# Antibody Fv design against an MHC class I antigen from Bacteroidales

Target, an MHC class I antigen from Bacteroidales (possibly a single domain): MEPRYVIILDFCIGVLNIIRLTDEEVKESEQYNDFEEYLSTWENKYGFRLNNCQWMTTENLNVYWYENGQEVSREQF

Starting Fv, numbered sequentially along each chain: VH: EVQLVESGGGVVQPGGSLRLSCAASGFTVSSYDMHWVRQAPGKGLEWVSVIFDDKGGTYYADSVKGRFSISRDDSKNSLYLQMNSLRTEDTALYYCAKESILELSSGGKMQHGMDVWGQGTTVTVSS VL: QSVLTQPPSASGTPGQRVTISCSGSSSRAGRNAVNWYQQLPGTAPKLLIYSNNKRPSGVPDRFSGSKSGTSASLAISGLQSEDEADYYCAARENSLIWVFGGGTKLTVL

Co-folded model of the target and the binder:
């Protein structure tokens, strides 16, 4: 699975970061032992503390919005 | 009793150096983010610097970057601020402060701001 | 020059309800949770409100906070003479740094 998107849950301030990687960044990430090591180099750039975050990668970004148990559009949310 | 006591303030000429100390009691300094905040005479609060509880990462306000250095000594349960190349605009009352933590069941920490402050130590930079 | 804007002064009489505003406009700090600090004359700041509207132990419930969008407000009901102080809003710019508002001097007449 190609890490095209990184989703970072920042516990410090309750922020969701959604970051799309460039082709260059995807290739750069392969120089590290694991993807977490690569992400740790982004802390200053994006202003998060990785050891106080949860994160995932995905090839495709899909976001589902729910209100009162019903899916709504982002605009309706 | 949780307490912070600053010391090391004084009068120096521009270009001089000072080292501020902050002795903590009632908690372990390395378990919390620790801050320096200053207040120039008759002015508001200005955030200066932080040292993180984890790897000891440090960050600074733009106005002090390259001149000030925050550190801690875990064996003495103390926080320090080394101030070099001091300027007249660095004249202020300097506070150390502890940031509060709420540990989450998910393993993360929410940080709710500076809940314990010292009484401050005065730095005067004048010619 | 703070990205968090407060009125420089506010006033009220004992027993009155007063509010102090804090506006972040479009800044990152304005979008994040707001704290309020009270600084009594000649003393260190004290955390009064955190996470927009939560009170630390020992803070009377006549102090309350609210936030809508990038505008936050501190309300003091039942104003007392000992409430005369400087009040600062503060927020995270990101997970690395804090930003303080310029402060509001509250006078109790």

None of these binders has been made or assayed, so all structures and binding outcomes are predictions.

## Trial 1: heavy-chain K55->R

Heavy-chain K55->R renders the binder neither stronger nor weaker in predicted binding. Neither side chain at this CDR-H2 position keeps a consistent contact with the target, and the charge stays positive, so the interface has little to respond to. The starting design remains the parent.

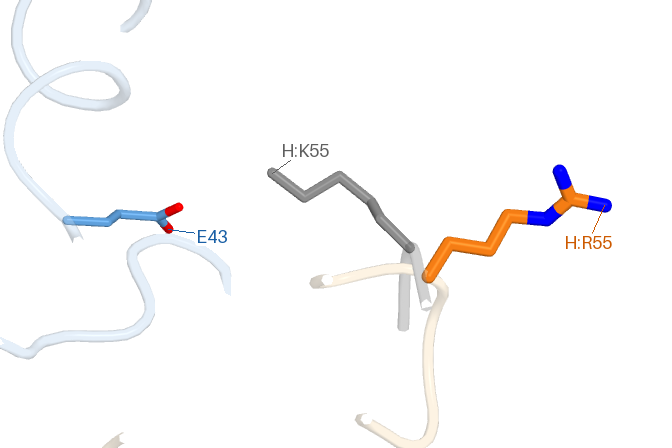
Heavy-chain K55->R with target E43, showing the old side chain in gray, the new one in orange and the target residue in blue. Throughout, dashed lines are the polar contacts of just the one model drawn; the text follows the consensus of the predictions, so the two can differ.

## Trial 2: heavy-chain K55->R, K109->W, M110->R; light-chain R92->Y

The variant with heavy-chain K55->R, K109->W and M110->R plus light-chain R92->Y is predicted to bind better. In CDR-H3, W109 rests against target I13 and G14, where K109 made a backbone hydrogen bond to target N52. Heavy-chain M110 only grazed target F11 and C12, whereas R110 forms a backbone-to-backbone hydrogen bond with F11. In CDR-L3, Y92 keeps the arginine's contact with target I13 and adds C12. Heavy-chain R55 brushes target N51, and heavy-chain L104 loses target F11.

Aromatic rings plausibly suit this nonpolar stretch of the target better than charged side chains, though no mutation can be credited alone. This variant becomes the parent.

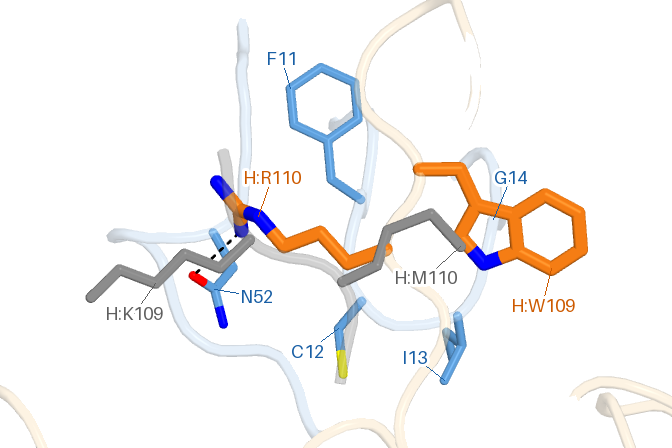
Heavy-chain K109->W and M110->R with target F11, C12, I13, G14 and N52, the old binder overlaid on the new pose.

## Trial 3: heavy-chain F52->V

With heavy-chain F52->V, predicted binding goes down. In the parent, this CDR-H2 phenylalanine lies against target R49, while the variant cannot be placed reliably on the target. An aromatic ring offers arginine a broad, flat face, and valine is probably too short to replace it. F52 stays.

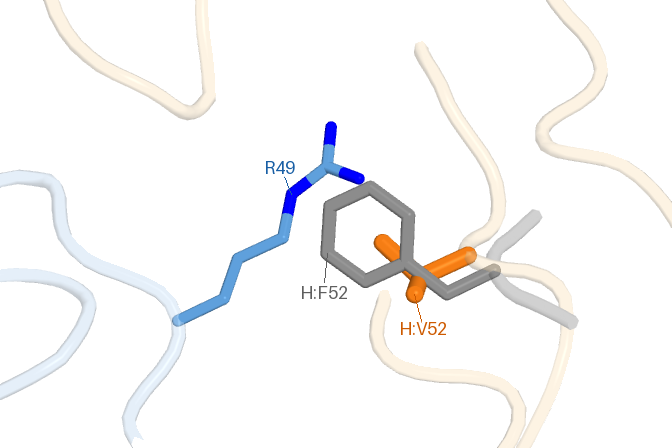
Heavy-chain F52->V with target R49.

## Trial 4: heavy-chain R55->K, Q111->Y; light-chain A29->V

Against the target, heavy-chain R55->K and Q111->Y with light-chain A29->V make for a worse predicted binder. Restoring lysine removes the faint contact with target N51. Heavy-chain position 111 in CDR-H3 and light-chain position 29 in CDR-L1 have no lasting target contact before or after, while heavy-chain R110 gains one with target N52. These small shifts do not explain the decline, and the parent is unchanged.

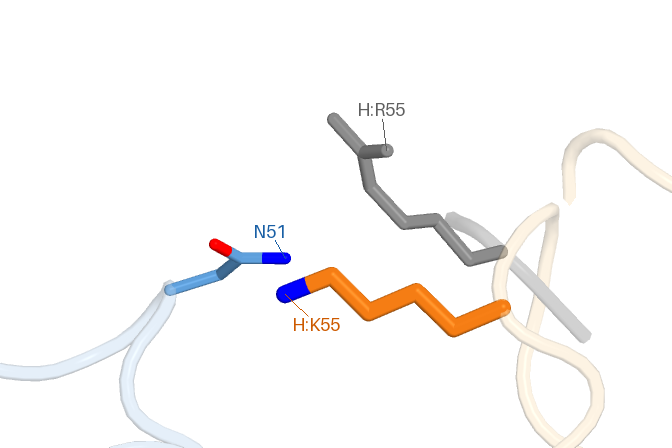
Heavy-chain R55->K with target N51.

## Trial 5: heavy-chain D53->Y, Q111->Y; light-chain W98->V

Computationally, the binder carrying heavy-chain D53->Y and Q111->Y with light-chain W98->V binds far more favorably than the parent. Where Q111 had no stable contact, Y111 forms a backbone-to-backbone hydrogen bond with target C12, lies against C12 and I13, and hydrogen-bonds to target R49. Tyrosine suits such a spot, with a ring for the nonpolar residues and a hydroxyl that can reach the arginine.

In CDR-H2, Y53 gives up the aspartate's salt bridge and only skims target R49. Light-chain position 98 in CDR-L3 remains off the target. Heavy-chain L104 recovers target F11, and heavy-chain R110 hydrogen-bonds to the F11 backbone and adds I13. Heavy-chain Y59 loosens from target N44, and light-chain Y92 loses target C12.

Q111->Y made no such contacts in trial 4, so its fit probably depends on the accompanying mutations. The whole set is carried into the new parent.

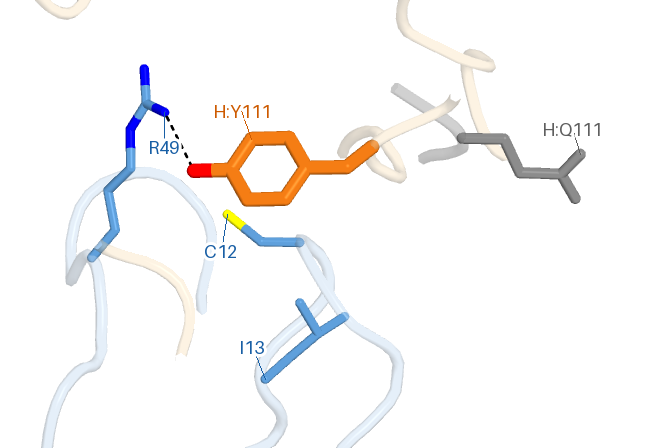
Heavy-chain Q111->Y with target C12, I13 and R49.

## Trial 6: heavy-chain D54->W

Heavy-chain D54->W is predicted to be highly detrimental to binding relative to the parent. This CDR-H2 aspartate forms a salt bridge with target R49, and with tryptophan no dependable binding mode emerges. Lost charge pairing and added bulk may both contribute. D54 is kept.

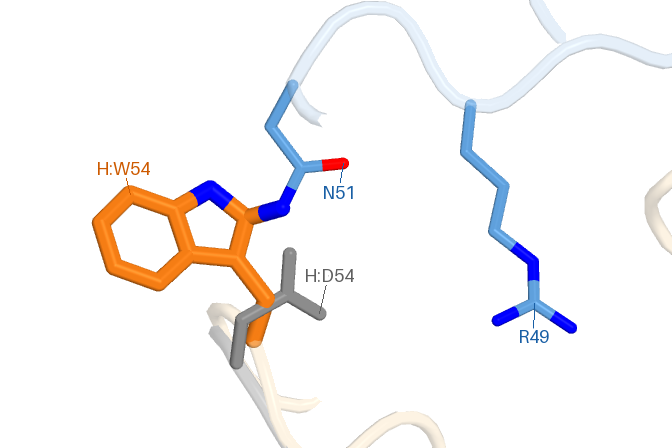
Heavy-chain D54->W with target R49 and N51.

## Trial 7: heavy-chain Y53->S, R55->K, R110->P

Heavy-chain Y53->S, R55->K and R110->P render the binder much weaker in predicted binding. In the parent, Y53 skims target R49, R55 hydrogen-bonds to target N51, and R110 engages the target F11 backbone and I13. The variant's placement is too uncertain to assign contacts. Proline is a reasonable suspect, since it cannot donate a hydrogen bond and restricts loop shape, but it is not tested alone. The parent stands.

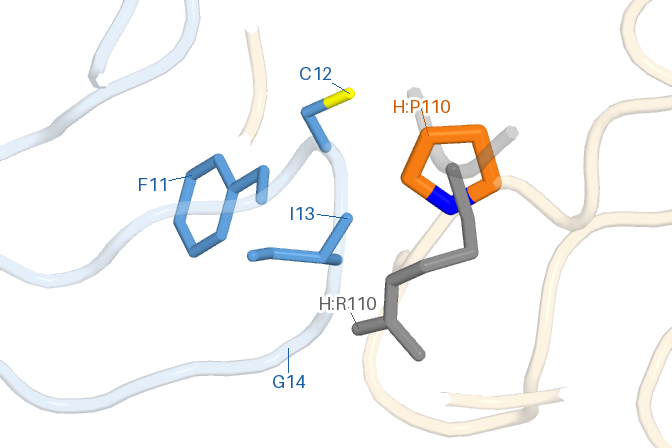
Heavy-chain R110->P with target F11, C12, I13 and G14.

## Trial 8: heavy-chain D33->G

The heavy-chain D33->G variant is predicted to bind worse. Glycine removes the CDR-H1 salt bridge to target R49 and makes no contact of its own. Heavy-chain Y111 also loses its hydrogen bond to R49 and its contact with target I13, while light-chain L96 picks up R49. The aspartate may therefore help hold the arginine where the tyrosine can reach it. D33 stays.

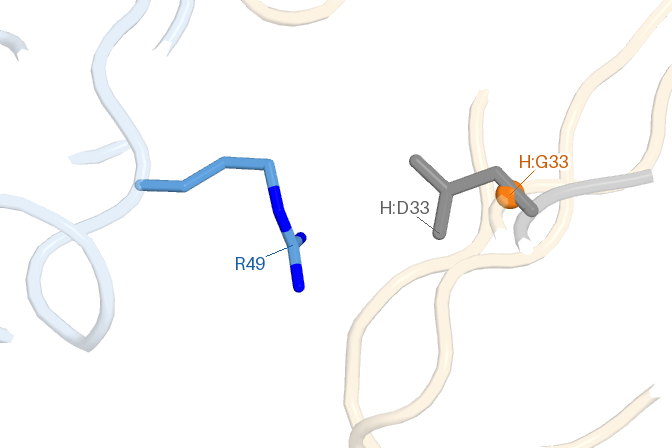
Heavy-chain D33->G with target R49.

## Trial 9: heavy-chain L104->M, G108->S; light-chain N94->D

With heavy-chain L104->M and G108->S plus light-chain N94->D, predicted binding goes down sharply. In CDR-H3, M104 loses the leucine's contact with target F11, and S108 grazes only F11 where glycine also grazed target N52. In CDR-L3, D94 sits against target G47 just as asparagine did.

Heavy-chain W109 leaves target N52 for I13, G14 and a hydrogen bond to the C12 backbone, and heavy-chain R110 loses its hydrogen bond to the F11 backbone. This suggests that CDR-H3 settles into a less favorable arrangement, although the responsible mutation is unclear. None is kept.

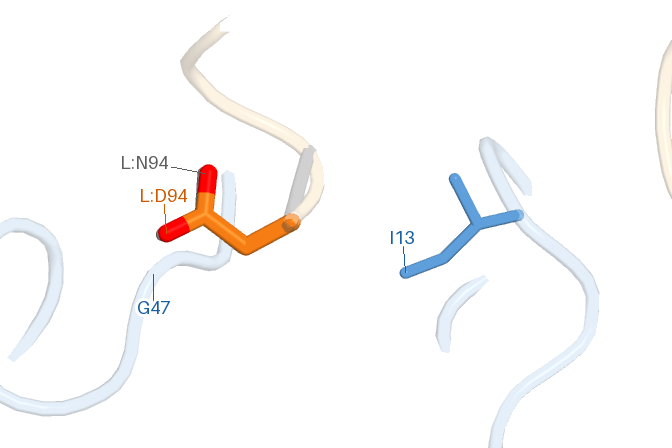
Light-chain N94->D with target I13 and G47.

## Trial 10: heavy-chain L104->V, W109->K, Y111->K; light-chain L96->G

Against the target, heavy-chain L104->V, W109->K and Y111->K with light-chain L96->G make for a far worse predicted binder. In the parent, L104 meets target F11, W109 meets target N52, Y111 spans target C12, I13 and R49, and CDR-L3 L96 covers target G47. The variant yields no trustworthy complex. It strips away much nonpolar surface and could put a positive charge beside target R49, either of which might hurt. The parent is retained.

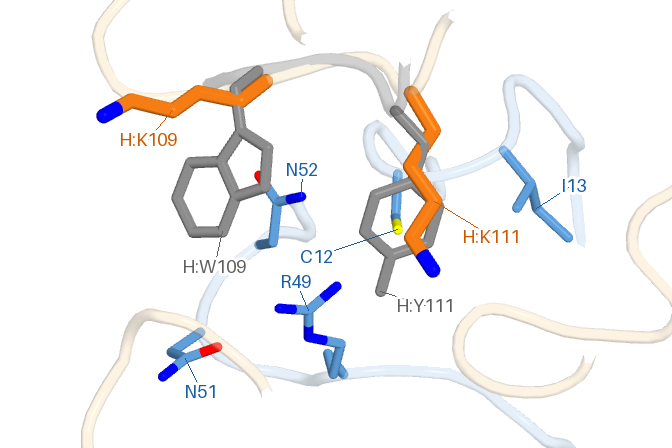
Heavy-chain Y111->K and W109->K with target C12, I13, R49, N51 and N52.

## Trial 11: heavy-chain Y59->H

Computationally, the binder carrying heavy-chain Y59->H binds comparably to the parent. Both rings at this CDR-H2 position only brush N44 in a target helix, consistent with a tolerant edge of the interface. The parent keeps Y59.

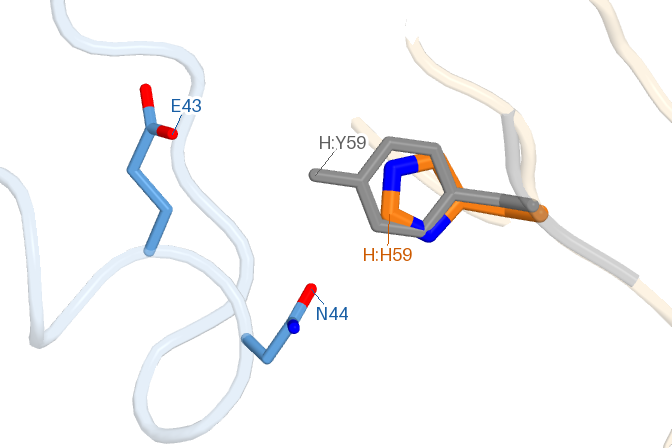
Heavy-chain Y59->H with target E43 and N44.

## Trial 12: heavy-chain D54->N, Y59->L, G107->N; light-chain L96->N

Heavy-chain D54->N, Y59->L and G107->N with light-chain L96->N are predicted to be highly detrimental to binding. The variant has no reliable docked position. In the parent, Y59 and CDR-H3 G107 lightly touch target N44 and F11, respectively, and L96 covers target G47. Asparagine at heavy-chain 54 keeps the size but not the charge needed for the salt bridge to target R49. That fits trial 6, though the other mutations may share the blame. All are dropped.

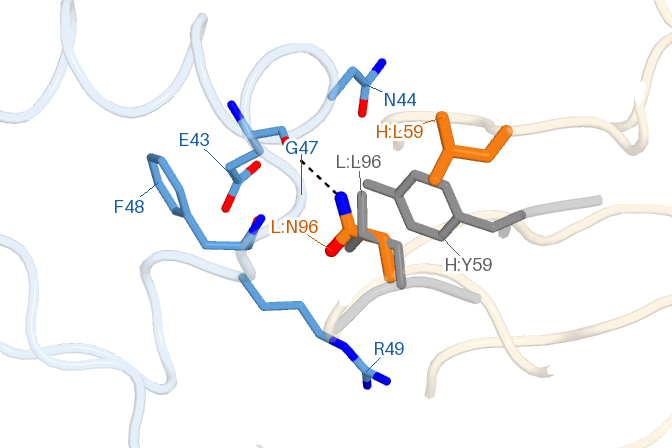
Light-chain L96->N and heavy-chain Y59->L with target E43, N44, G47, F48 and R49.

## Trial 13: heavy-chain H112->I

Heavy-chain H112->I renders the binder stronger in predicted binding. Neither residue at this CDR-H3 position holds a contact with the target, so contacts do not explain the gain. Isoleucine might steady the loop next to heavy-chain Y111. This variant becomes the parent.

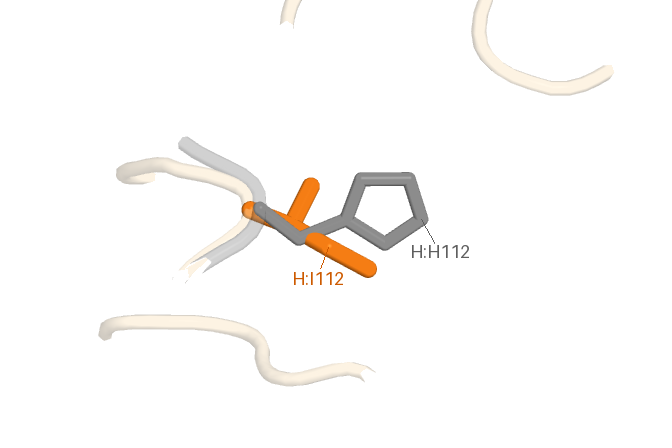
Heavy-chain H112->I, with no target residue near enough to draw.

## Trial 14: heavy-chain R110->P, M114->I; light-chain R31->I

The variant with heavy-chain R110->P and M114->I plus light-chain R31->I is predicted to bind much worse. M114 in CDR-H3 and R31 in CDR-L1 lie off the target in the parent, whereas R110 engages the target F11 backbone and I13. As in trial 7, the complex cannot be modelled with confidence. Proline is the shared mutation, which strengthens the suspicion without isolating it. The parent stands.

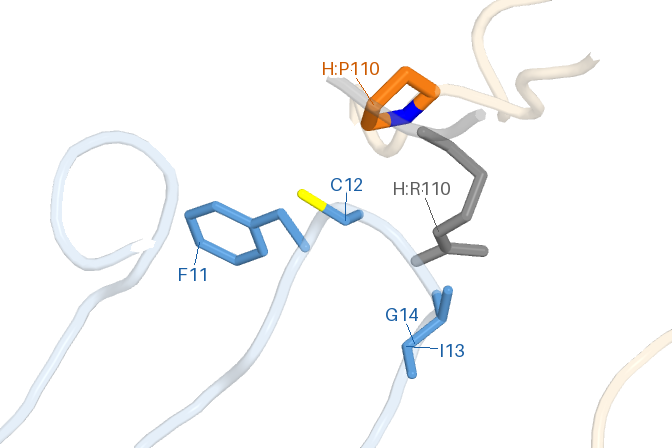
Heavy-chain R110->P with target F11, C12, I13 and G14, the variant overlaid on the earlier design's pose.

## Trial 15: heavy-chain D33->E, F52->L, R110->Y, Y111->H

With heavy-chain D33->E, F52->L, R110->Y and Y111->H, predicted binding goes down steeply. E33 preserves the salt bridge to target R49, and L52 still lies against that arginine. Y110 keeps target I13 but loses the hydrogen bond to the F11 backbone. H111 retains the contacts with target C12 but, being shorter than tyrosine, reaches neither I13 nor R49. New contacts from heavy-chain Y59 to target N44 and light-chain L96 to target R49 apparently do not compensate. The CDR-H3 losses are a plausible cause, and the parent is unchanged.

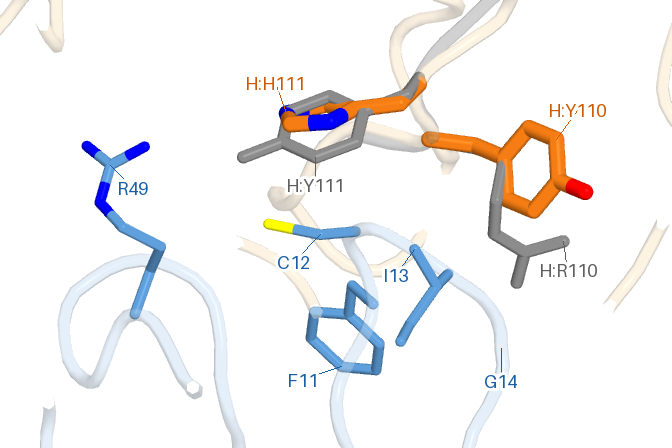
Heavy-chain R110->Y and Y111->H with target F11, C12, I13, G14 and R49.

## The resulting design

The best design comes from trial 13. It carries heavy-chain D53->Y, K55->R, K109->W, M110->R, Q111->Y and H112->I, with light-chain R92->Y and W98->V. Its interface is modelled with confidence, and it is predicted to bind far better than the start.

Final sequence: VH: EVQLVESGGGVVQPGGSLRLSCAASGFTVSSYDMHWVRQAPGKGLEWVSVIFYDRGGTYYADSVKGRFSISRDDSKNSLYLQMNSLRTEDTALYYCAKESILELSSGGWRYIGMDVWGQGTTVTVSS VL: QSVLTQPPSASGTPGQRVTISCSGSSSRAGRNAVNWYQQLPGTAPKLLIYSNNKRPSGVPDRFSGSKSGTSASLAISGLQSEDEADYYCAAYENSLIVVFGGGTKLTVL

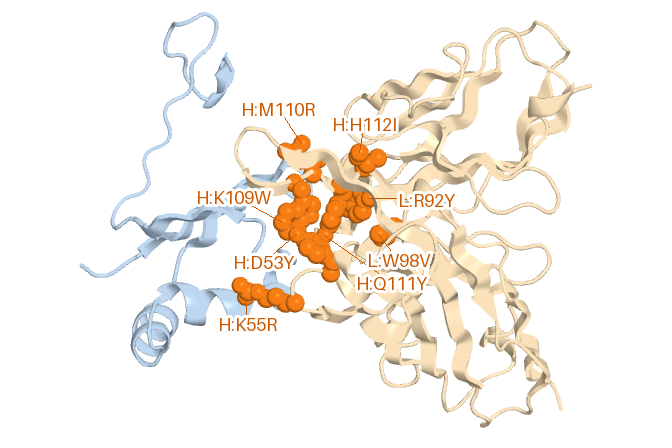
The whole final complex, with the target in pale blue, the binder in pale orange and side chains that differ from the start as orange spheres.

## What this target wants from a binder

The predictions favor surrounding target R49 with acids and aromatic rings: heavy-chain D33 and D54 for salt bridges, F52 for packing and Y111 for a hydrogen bond. Individual mutations support keeping the first three, while the acid at heavy-chain 53 appears dispensable in the context of trial 5.

Along the target's F11 to I13 loop, they favor nonpolar packing combined with hydrogen bonds to the backbone. Heavy-chain L104, R110 and Y111 and light-chain Y92 provide these, though the evidence comes from combined mutations. Heavy-chain I112 helps predicted binding without touching the target.

Around this core, heavy-chain D54 and R55 meet target N51, and heavy-chain W109 meets target N52. Light-chain N94, S95 and L96 cover target G47, with the small, polar S95 also hydrogen-bonding to target D10.

The predictions argue against removing the acids at heavy-chain 33 and 54 or shrinking heavy-chain F52 to valine. Less directly, they disfavor proline at heavy-chain 110, lysine or histidine in place of heavy-chain Y111, and replacing heavy-chain L104 or light-chain L96.